# Fitting a nanobody to a minimal metalloprotease domain

A protein surface that mixes oily side chains with charged ones poses a chemical problem. A binder has to cover the nonpolar parts closely enough to push water aside, while leaving each charge with either water or a suitable partner. The mostly helical site considered here is such a surface, on the minimal metalloprotease (MMP)-like domain of a predicted Zn-dependent protease from Verrucomicrobiales.

Target sequence: MASRDASLDAVADAVIRTTLHSLPEPVRVAAESCVIEAVNLTDCLAAGEALEDDLLGLFEGAALTEAEPESPLQLPRIRLFIDNLWEFAERDTSRFRDEVRITLLHELGHYLGYNEDEIAHRGLE

The binder was a 121-residue nanobody with three binding loops, CDR1 to CDR3.

Starting sequence: EVQLVESGGRLVRTGGSLRLSCAASGDLLSFYLVGWFRQAPGKEREVVAEILIIPGITWHADFVKGRFTISRDNAKNTVYLQMNSLKPEDTAVYYCAAGNEFDSTEEYRHWGQGTQVTVSS

Modelled complex:
């Protein structure tokens, strides 16, 4: 289990890099100011975070469309919950890669300032 | 169907300035990405500048940095390319292109017919 978790981390990190490299230049440059992490939701819950237990990804912080400044100590952050993504992908590596990519693009949509309906209309769900 | 129409291309002297316009027949806000491209005779089409319609952030190719500026006017459904300090090597047909899907495999699905820019010595 721990060895498989480390392998999932590596797969997710590779998908994140590949996905970011394929983005249009203004998006890729903007994403450099966003922290993007692959983590286990179970670890976040054990640490006491009040999160829904079925999340696949989460964007936190100010979207690029927001005029009001955020705290200088808090960068925008995307977390991908690879434990849930693995189960959602029915423990299939090919589906897992696809779901990591889809979820990352979905959360980047929030960072860019799109709401859920706009993200759906752009095919990011 | 959304159509893109470029305008403003003409003959200008080296060192001159020119503004190209790209008018969208539909709502510009329906696009996520708009770009200017150029193609000189015998060369491949190359990206000049790009803008994310929301949130309005831009990118410019190194060969035009400091000389060209992409911008948008959402109220007029128009994207612009301001071209300053023009050089003969900027001579090309300039195209406006847009995409409305956040899928990286086919970013630009809508293309204009192009406008000719010629920079004379």
């Amino acid at each position: 289990m721990a060895s498989r978790d480390a392998s999932l981390d590596a797969v997710a990190d590779a998908v994140i890099r590949t996905t970011l490299h394929s983005l249009p230049e203004p998006v890729r440059v903007a994403a450099e100011s966003c922290v993007i992490e692959a983590v286990n939701l179970t670890d976040c819950l054990a640490a006491g975070e009040a999160l829904e237990d079925d999340l696949l990804g989460l964007f936190e912080g100010a979207a690029l469309t927001e005029a009001e400044p955020e705290s200088p100590l808090q960068l925008p952050r995307i977390r991908l919950f690879i434990d849930n993504l693995w189960e959602f992908a029915e423990r299939d590596t090919s589906r897992f890669r696809d779901e990591v990519r889809i979820t990352l693009l979905h959360e980047l949509g929030h960072y860019l300032g799109y709401n859920e309906d706009e993200i759906a209309h752009r095919g990011l769900e | 169907e959304v159509q893109l129409v470029e305008s403003g291309g003409r003959l200008v002297r080296t060192g001159g300035s020119l503004r190209l316009s790209c008018a969208a027949s539909g709502d510009l806000l329906s696009f996520y990405l708009v770009g200017w491209f150029r193609q000189a005779p015998g060369k491949e089409r190359e990206v000049v500048a790009e803008i994310l319609i929301i949130p309005g952030i831009t990118w410019h190719a190194d060969f035009v940095k400091g000389r060209f500026t992409i911008s948008r006017d959402n109220a007029k459904n128009t994207v612009y390319l301001q071209m300053n300090s023009l050089k003969p090597e900027d001579t090309a047909v300039y195209y406006c292109a847009a995409g409305n899907e956040f899928d990286s495999t086919e970013e630009y699905r809508h293309w204009g017919q192009g406008t000719q820019v010629t920079v004379s010595s």

All structures and changes in binding described here were computed, and none was measured. Each round compared a variant with the parent, meaning the best design up to that point. Edits always refer to the binder, and residues are numbered sequentially along each chain, without an antibody numbering scheme.

## Round 1: p.Pro55Leu

In the model, p.Pro55Leu appeared to leave the nanobody far worse at binding. Pro55 in CDR2 had rested against the target's Leu64, and with leucine the binder could not be placed reliably. Both residues are nonpolar, so proline's compact ring or its restraint on the backbone probably mattered. The parent was kept.

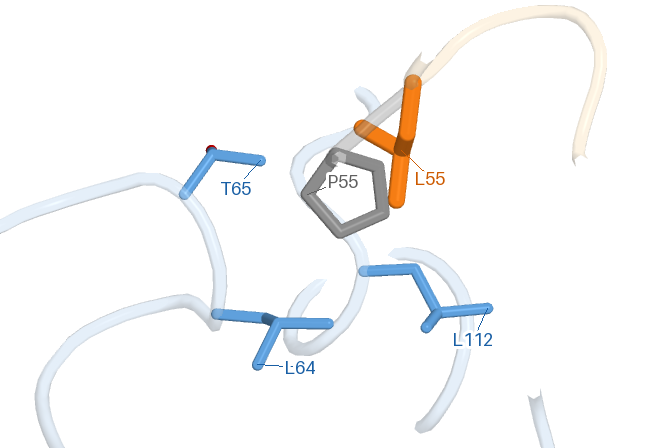
The p.Pro55Leu site with target Leu64, Thr65 and Leu112, showing the old side chain in gray, the new one in orange and target residues in blue. In every panel, a dashed line is a polar contact in that particular model; the discussion ignores those that don't recur across predictions.

## Round 2: p.Arg109Asp

Following p.Arg109Asp, predicted binding was essentially unchanged. Neither residue at this CDR3 position made lasting contact with the target, which may be why reversing the charge mattered so little. The binder's Asn100 gained a backbone hydrogen bond to target Arg122, but the edit was not carried forward.

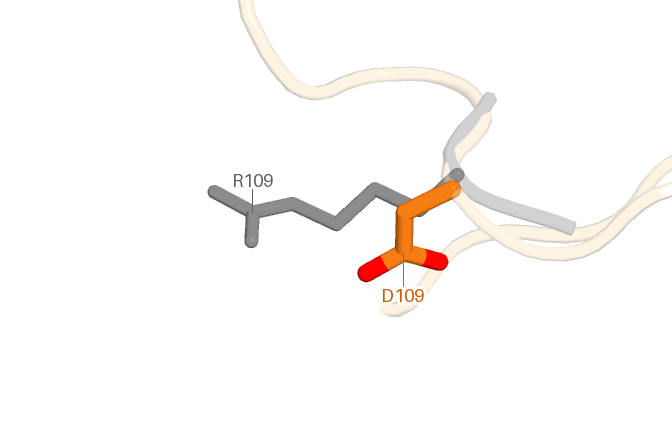
The p.Arg109Asp site, with no target residue near enough to draw.

## Round 3: p.Tyr32Phe

Variant p.Tyr32Phe was predicted to enhance affinity. In CDR1, Tyr32 had lain against the target's Pro24, whereas phenylalanine met its Val27, Leu112 and Tyr114. Removing the hydroxyl plausibly let the ring settle among these largely nonpolar neighbours without burying a polar group.

The binder's Leu33 also reached target Pro26, while its Leu29 lost a backbone hydrogen bond to target Arg122 and its Phe102 left target Leu112. This variant became the parent.

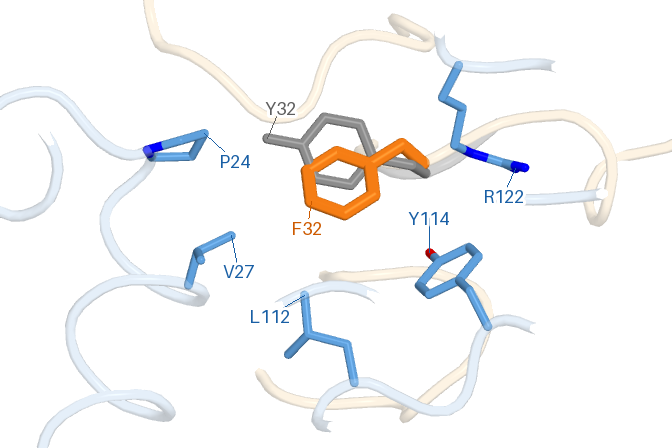
The p.Tyr32Phe site with target Pro24, Val27, Leu112, Tyr114 and Arg122.

## Round 4: p.Ile57Val

With p.Ile57Val in place, the nanobody was expected to bind better. Ile57 in CDR2 had touched the target's Pro26, Ala30 and Leu64. Valine kept the first two and exchanged Leu64 for Val29. One carbon smaller but still branched, it may have sat more neatly against that helix. The edit joined Phe32 in the parent.

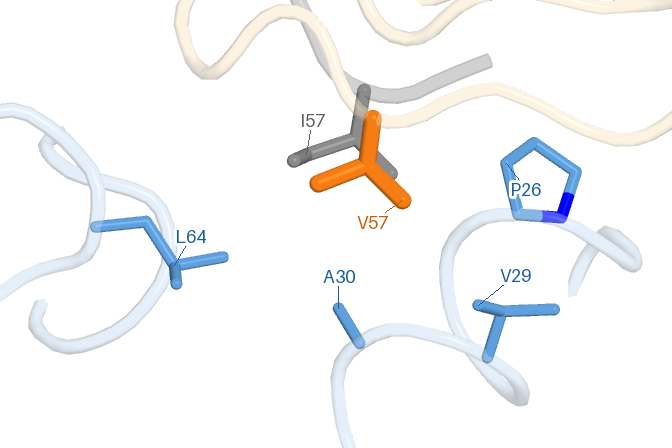
The p.Ile57Val site with target Pro26, Val29, Ala30 and Leu64.

## Round 5: p.Thr58Glu

As modelled, p.Thr58Glu left binding no better or worse. Thr58 in CDR2 had only grazed the target's Pro26 and Val29, and glutamate grazed Pro26 alone. At this edge of the interface, the new charge could presumably stay in water. The parent stood.

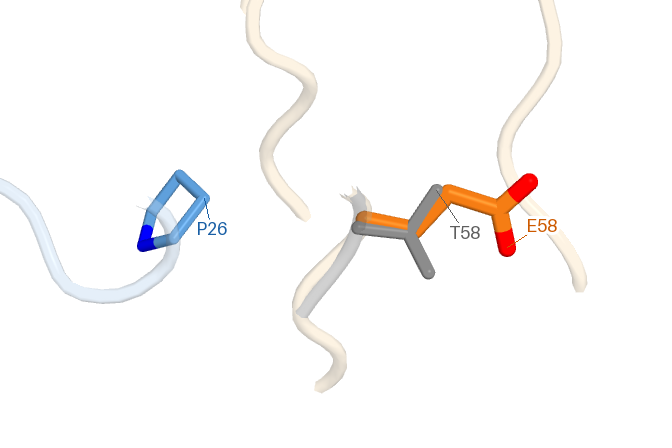
The p.Thr58Glu site beside target Pro26.

## Round 6: p.Leu52Pro/p.Thr105Ser

After p.Leu52Pro/p.Thr105Ser, the complex showed severely impaired binding in the prediction. Leu52 in CDR2 had covered the target's Pro26 and Val27, and Thr105 in CDR3 had brushed its Ser22. Neither replacement held a contact.

Nearby, the binder's Leu33 lost target Pro26 and its Pro55 lost target Leu64 and Leu112, although its Ile53 and Ile54 picked up target Tyr114 and Leu112, respectively. That reshuffling suggests proline distorted CDR2, but the two edits were not tested separately. Both were dropped.

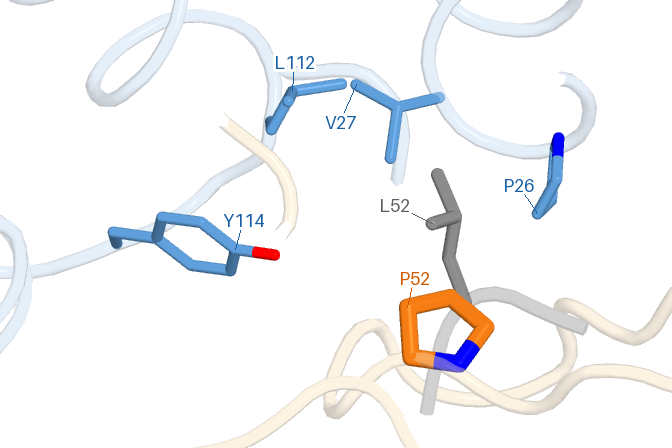
The p.Leu52Pro site with target Pro26, Val27, Leu112 and Tyr114.

## Round 7: p.Leu52Arg

Variant p.Leu52Arg was computed to lower affinity sharply. Where leucine had fitted against the target's Pro26 and Val27, arginine gave no dependable bound arrangement. A long, charged side chain is probably costly to bury against two residues that offer it no countercharge. Leucine stayed.

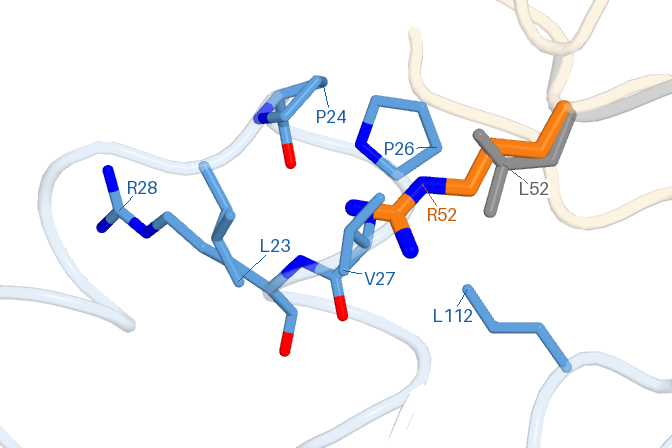
The p.Leu52Arg variant laid onto the parent's pose, with target residues including Pro24, Pro26, Val27 and Leu112.

## Round 8: p.Ile54Thr/p.Asp103Asn

Carrying p.Ile54Thr/p.Asp103Asn, the nanobody was expected to bind about as well as the parent. In CDR2, threonine preserved isoleucine's contact with target Tyr114. In CDR3, neutral asparagine still touched target Leu105 but gave up aspartate's salt bridge to target Arg101. The binder's Phe102 also drew away from the target's Gly109, Tyr114 and Arg122.

The contacts do not explain why these losses cost so little, and one edit may have offset the other. Neither was retained.

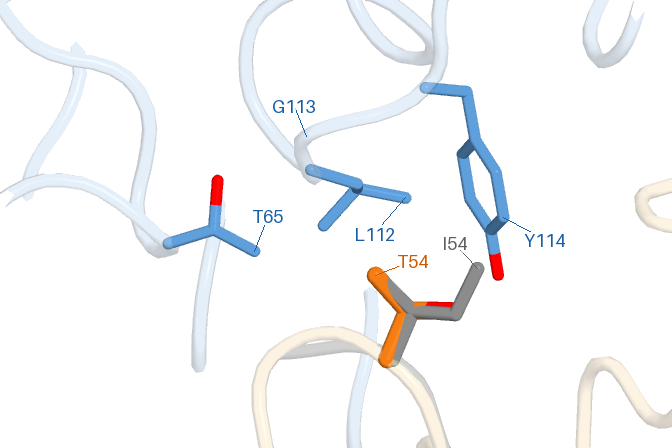
The p.Ile54Thr site with target Thr65, Leu112, Gly113 and Tyr114.

## Round 9: p.Ser104Arg

In the model, p.Ser104Arg seemed neither to help nor to hurt binding. Ser104 in CDR3 had skimmed the target's Ser22 and Pro24, and arginine skimmed only Ser22. The binder's Phe102 lost target Arg122, and the salt bridge from its Asp103 to target Arg101 disappeared. A second variant without that bridge had thus matched the parent, suggesting it contributed little. The parent was unchanged.

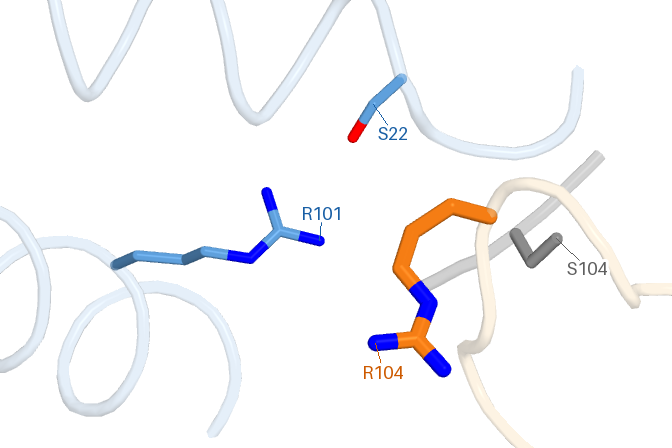
The p.Ser104Arg site with target Ser22 and Arg101.

## Round 10: p.Val57Met

Following p.Val57Met, modelled binding weakened. Of valine's target neighbours, Pro26, Val29 and Ala30, methionine kept only Ala30, and the binder's Asp103 lost touch with target Leu105. Since isoleucine had also ranked below valine, this spot seemed to prefer a short side chain. Valine remained.

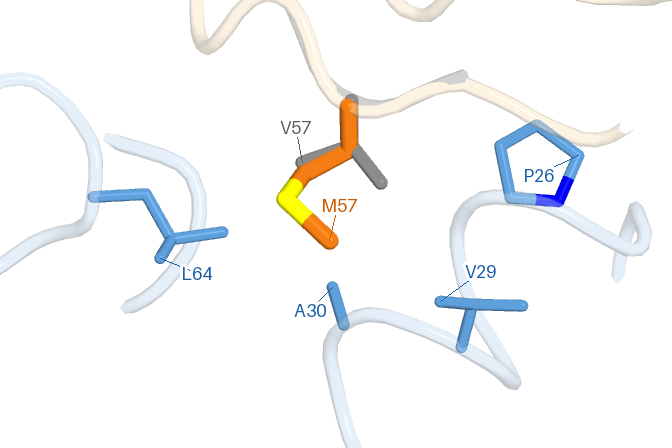
The p.Val57Met site with target Pro26, Val29, Ala30 and Leu64.

## Round 11: p.Leu33Val

Variant p.Leu33Val was predicted to preserve affinity. Leu33 in CDR1 had spanned the target's Pro24 and Pro26, while the shorter valine reached only Pro24. Possibly in compensation, the binder's Phe32 met target Pro24 and its Glu50 formed a hydrogen bond to the backbone of target Glu25. The edit was not adopted.

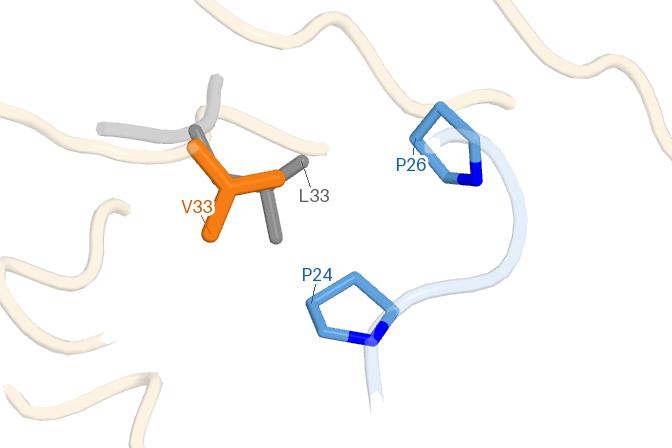
The p.Leu33Val site with target Pro24 and Pro26.

## Round 12: p.Ser30Gln/p.Leu52Asn

With p.Ser30Gln/p.Leu52Asn in place, the nanobody was expected to bind far worse, and its position on the target became uncertain. Ser30 in CDR1 had made only glancing contact with target Arg122, whereas Leu52 had sat on target Pro26 and Val27. A polar amide on that nonpolar patch is the likelier cause, in line with the other replacements of Leu52, though a contribution from Gln30 cannot be excluded. Both edits were discarded.

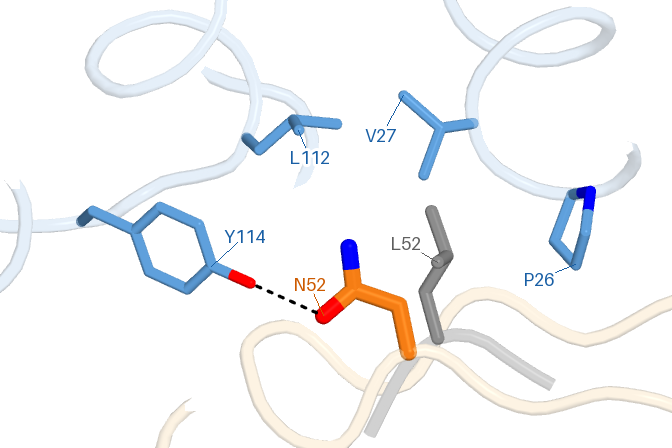
The p.Leu52Asn site with target Pro26, Val27, Leu112 and Tyr114.

## Round 13: p.Glu50Arg

As modelled, p.Glu50Arg left the nanobody much worse at binding. Glu50, at the start of CDR2, had leaned on the target's Pro26, and the variant yielded no trustworthy complex. Arginine both adds bulk and reverses the charge, and either change could have disturbed the fit. The parent was kept.

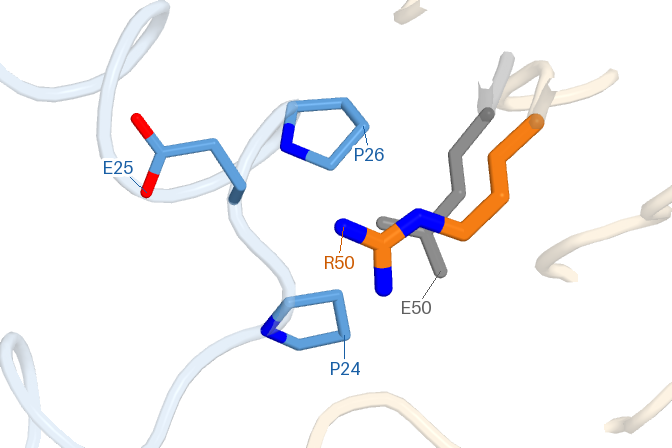
The p.Glu50Arg site with target Pro24, Glu25 and Pro26.

## Round 14: p.Pro55Ser

After p.Pro55Ser, the complex showed reduced binding in the prediction. Proline in this parent touched the target's Leu64 and Leu112, while serine held only Leu64. With both a larger nonpolar residue and a small polar one falling short, proline's particular shape or stiffness looked important. It stayed in place.

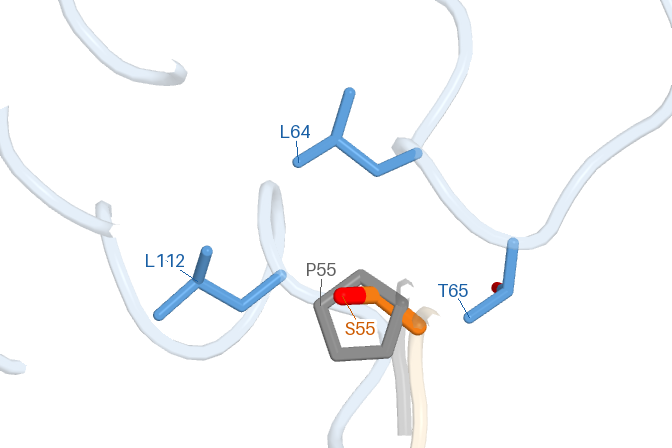
The p.Pro55Ser site with target Leu64, Thr65 and Leu112.

## Round 15: p.Leu33Tyr

Variant p.Leu33Tyr was computed to lower affinity greatly. Leucine had nestled against the target's Pro24 and Pro26, but with tyrosine no clear binding orientation emerged. Given that valine was tolerated, the space probably could not accommodate a large ring with a polar tip. The edit was dropped.

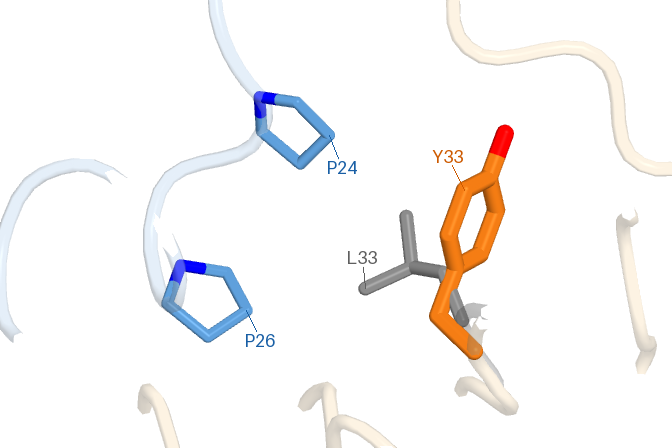
The p.Leu33Tyr site with target Pro24 and Pro26.

## Round 16: p.Ser30Gly/p.Ile54Arg

With p.Ser30Gly/p.Ile54Arg, the nanobody was expected to bind better. Gly30, like the serine before it, scarcely reached target Arg122. Arg54 kept isoleucine's contact with target Tyr114 and extended to the target's Thr65 and Gly113, forming a hydrogen bond to the Gly113 backbone and a salt bridge with target Glu118. The binder's Pro55 lost target Leu112.

Arginine can lay its carbon chain along an aromatic ring while its charged tip finds polar partners. That offers a plausible explanation, although neither edit was tested alone and glycine may have helped by loosening CDR1. Both entered the parent.

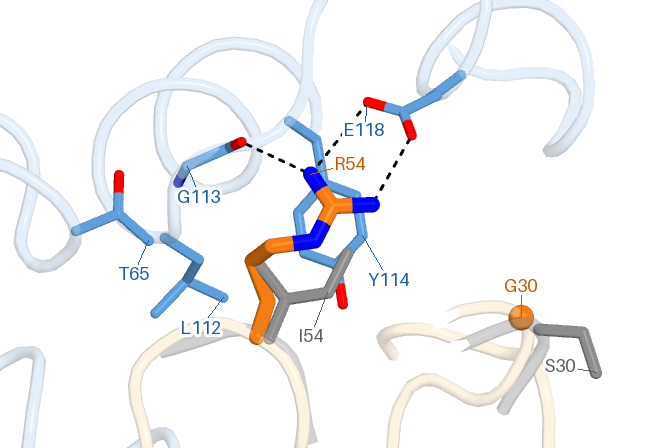
A close-up of p.Ser30Gly/p.Ile54Arg with target Thr65, Leu112, Gly113, Tyr114 and Glu118.

## Round 17: p.Glu50Tyr

In the model, p.Glu50Tyr appeared to make binding far worse. Tyrosine touched target Pro26 as glutamate had, but other contacts shifted. The binder's Val57 left target Pro26 and Val29 for Leu64, its Arg54 lost target Thr65, and its Phe102 gained target Leu112. Arginine and tyrosine are both larger than glutamate, so crowding could explain both results, as could loss of the negative charge. Glutamate remained.

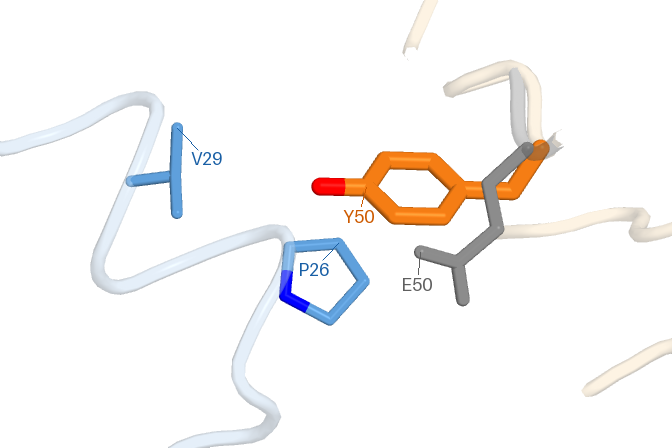
The p.Glu50Tyr site with target Pro26 and Val29, with the parent laid onto the variant's pose.

## Round 18: p.Phe32Arg

Following p.Phe32Arg, predicted binding declined. Arginine kept the target's Tyr114 but lost its Val27 and Leu112, and the binder's Arg54 gave up target Thr65 and Gly113, including the hydrogen bond.

There were gains too: a backbone hydrogen bond from Arg54 to target Tyr114, and contacts from binder Leu52 to target Leu112 and binder Glu101 to target Arg122. These apparently did not make up for a fully nonpolar ring, which had also outranked tyrosine. The parent stood.

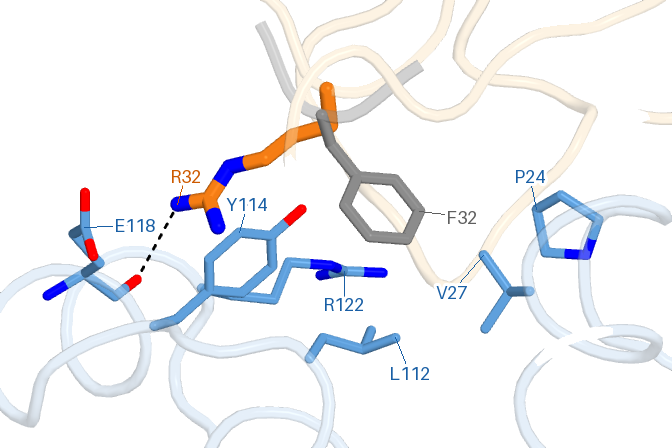
The p.Phe32Arg site with target Pro24, Val27, Leu112, Tyr114, Glu118 and Arg122.

## The final design

The best design was the round 16 variant, carrying p.Ser30Gly/p.Tyr32Phe/p.Ile54Arg/p.Ile57Val. It was predicted to bind far better than the start, and its interface was modelled with confidence.

Final sequence: EVQLVESGGRLVRTGGSLRLSCAASGDLLGFFLVGWFRQAPGKEREVVAEILIRPGVTWHADFVKGRFTISRDNAKNTVYLQMNSLKPEDTAVYYCAAGNEFDSTEEYRHWGQGTQVTVSS

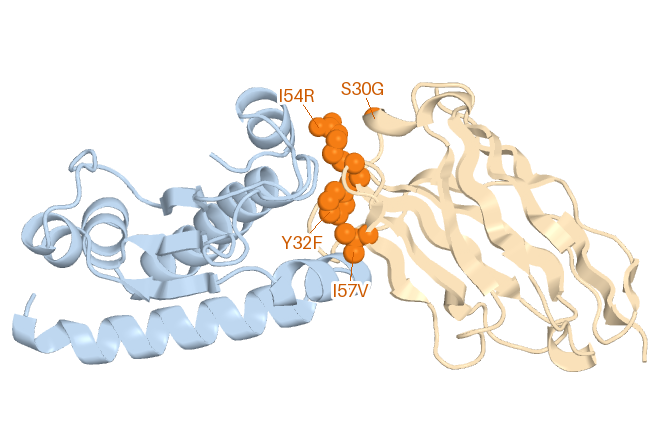
The whole final complex, with the target in pale blue, the binder in pale orange and side chains that differ from the start as orange spheres.

## What this target wants from a binder

The predictions favored closely sized nonpolar side chains around the target's Pro24, Pro26 and Val27. On the binder, that meant phenylalanine at 32, leucine or valine at 33, leucine at 52 and valine at 57. They also favored keeping Glu50 beside target Pro26 and Pro55 against target Leu64. Arg54, tested together with Gly30, suited the more polar surface at target Gly113 and Glu118.

The binder's Trp59, Phe102 and Glu107 also lay against the target but were never varied, so their preferences remain unknown. Its positions 58, 104 and 109 tolerated the edits tried, as did 103 in a paired edit.

The predictions argued against added bulk at 33, 50 or 57, polar or charged side chains at 32 or 52, proline at 52, and replacing the proline at 55. Overall, they favored a snug, mostly nonpolar core, with new charge placed only where it could reach a partner or stay in water.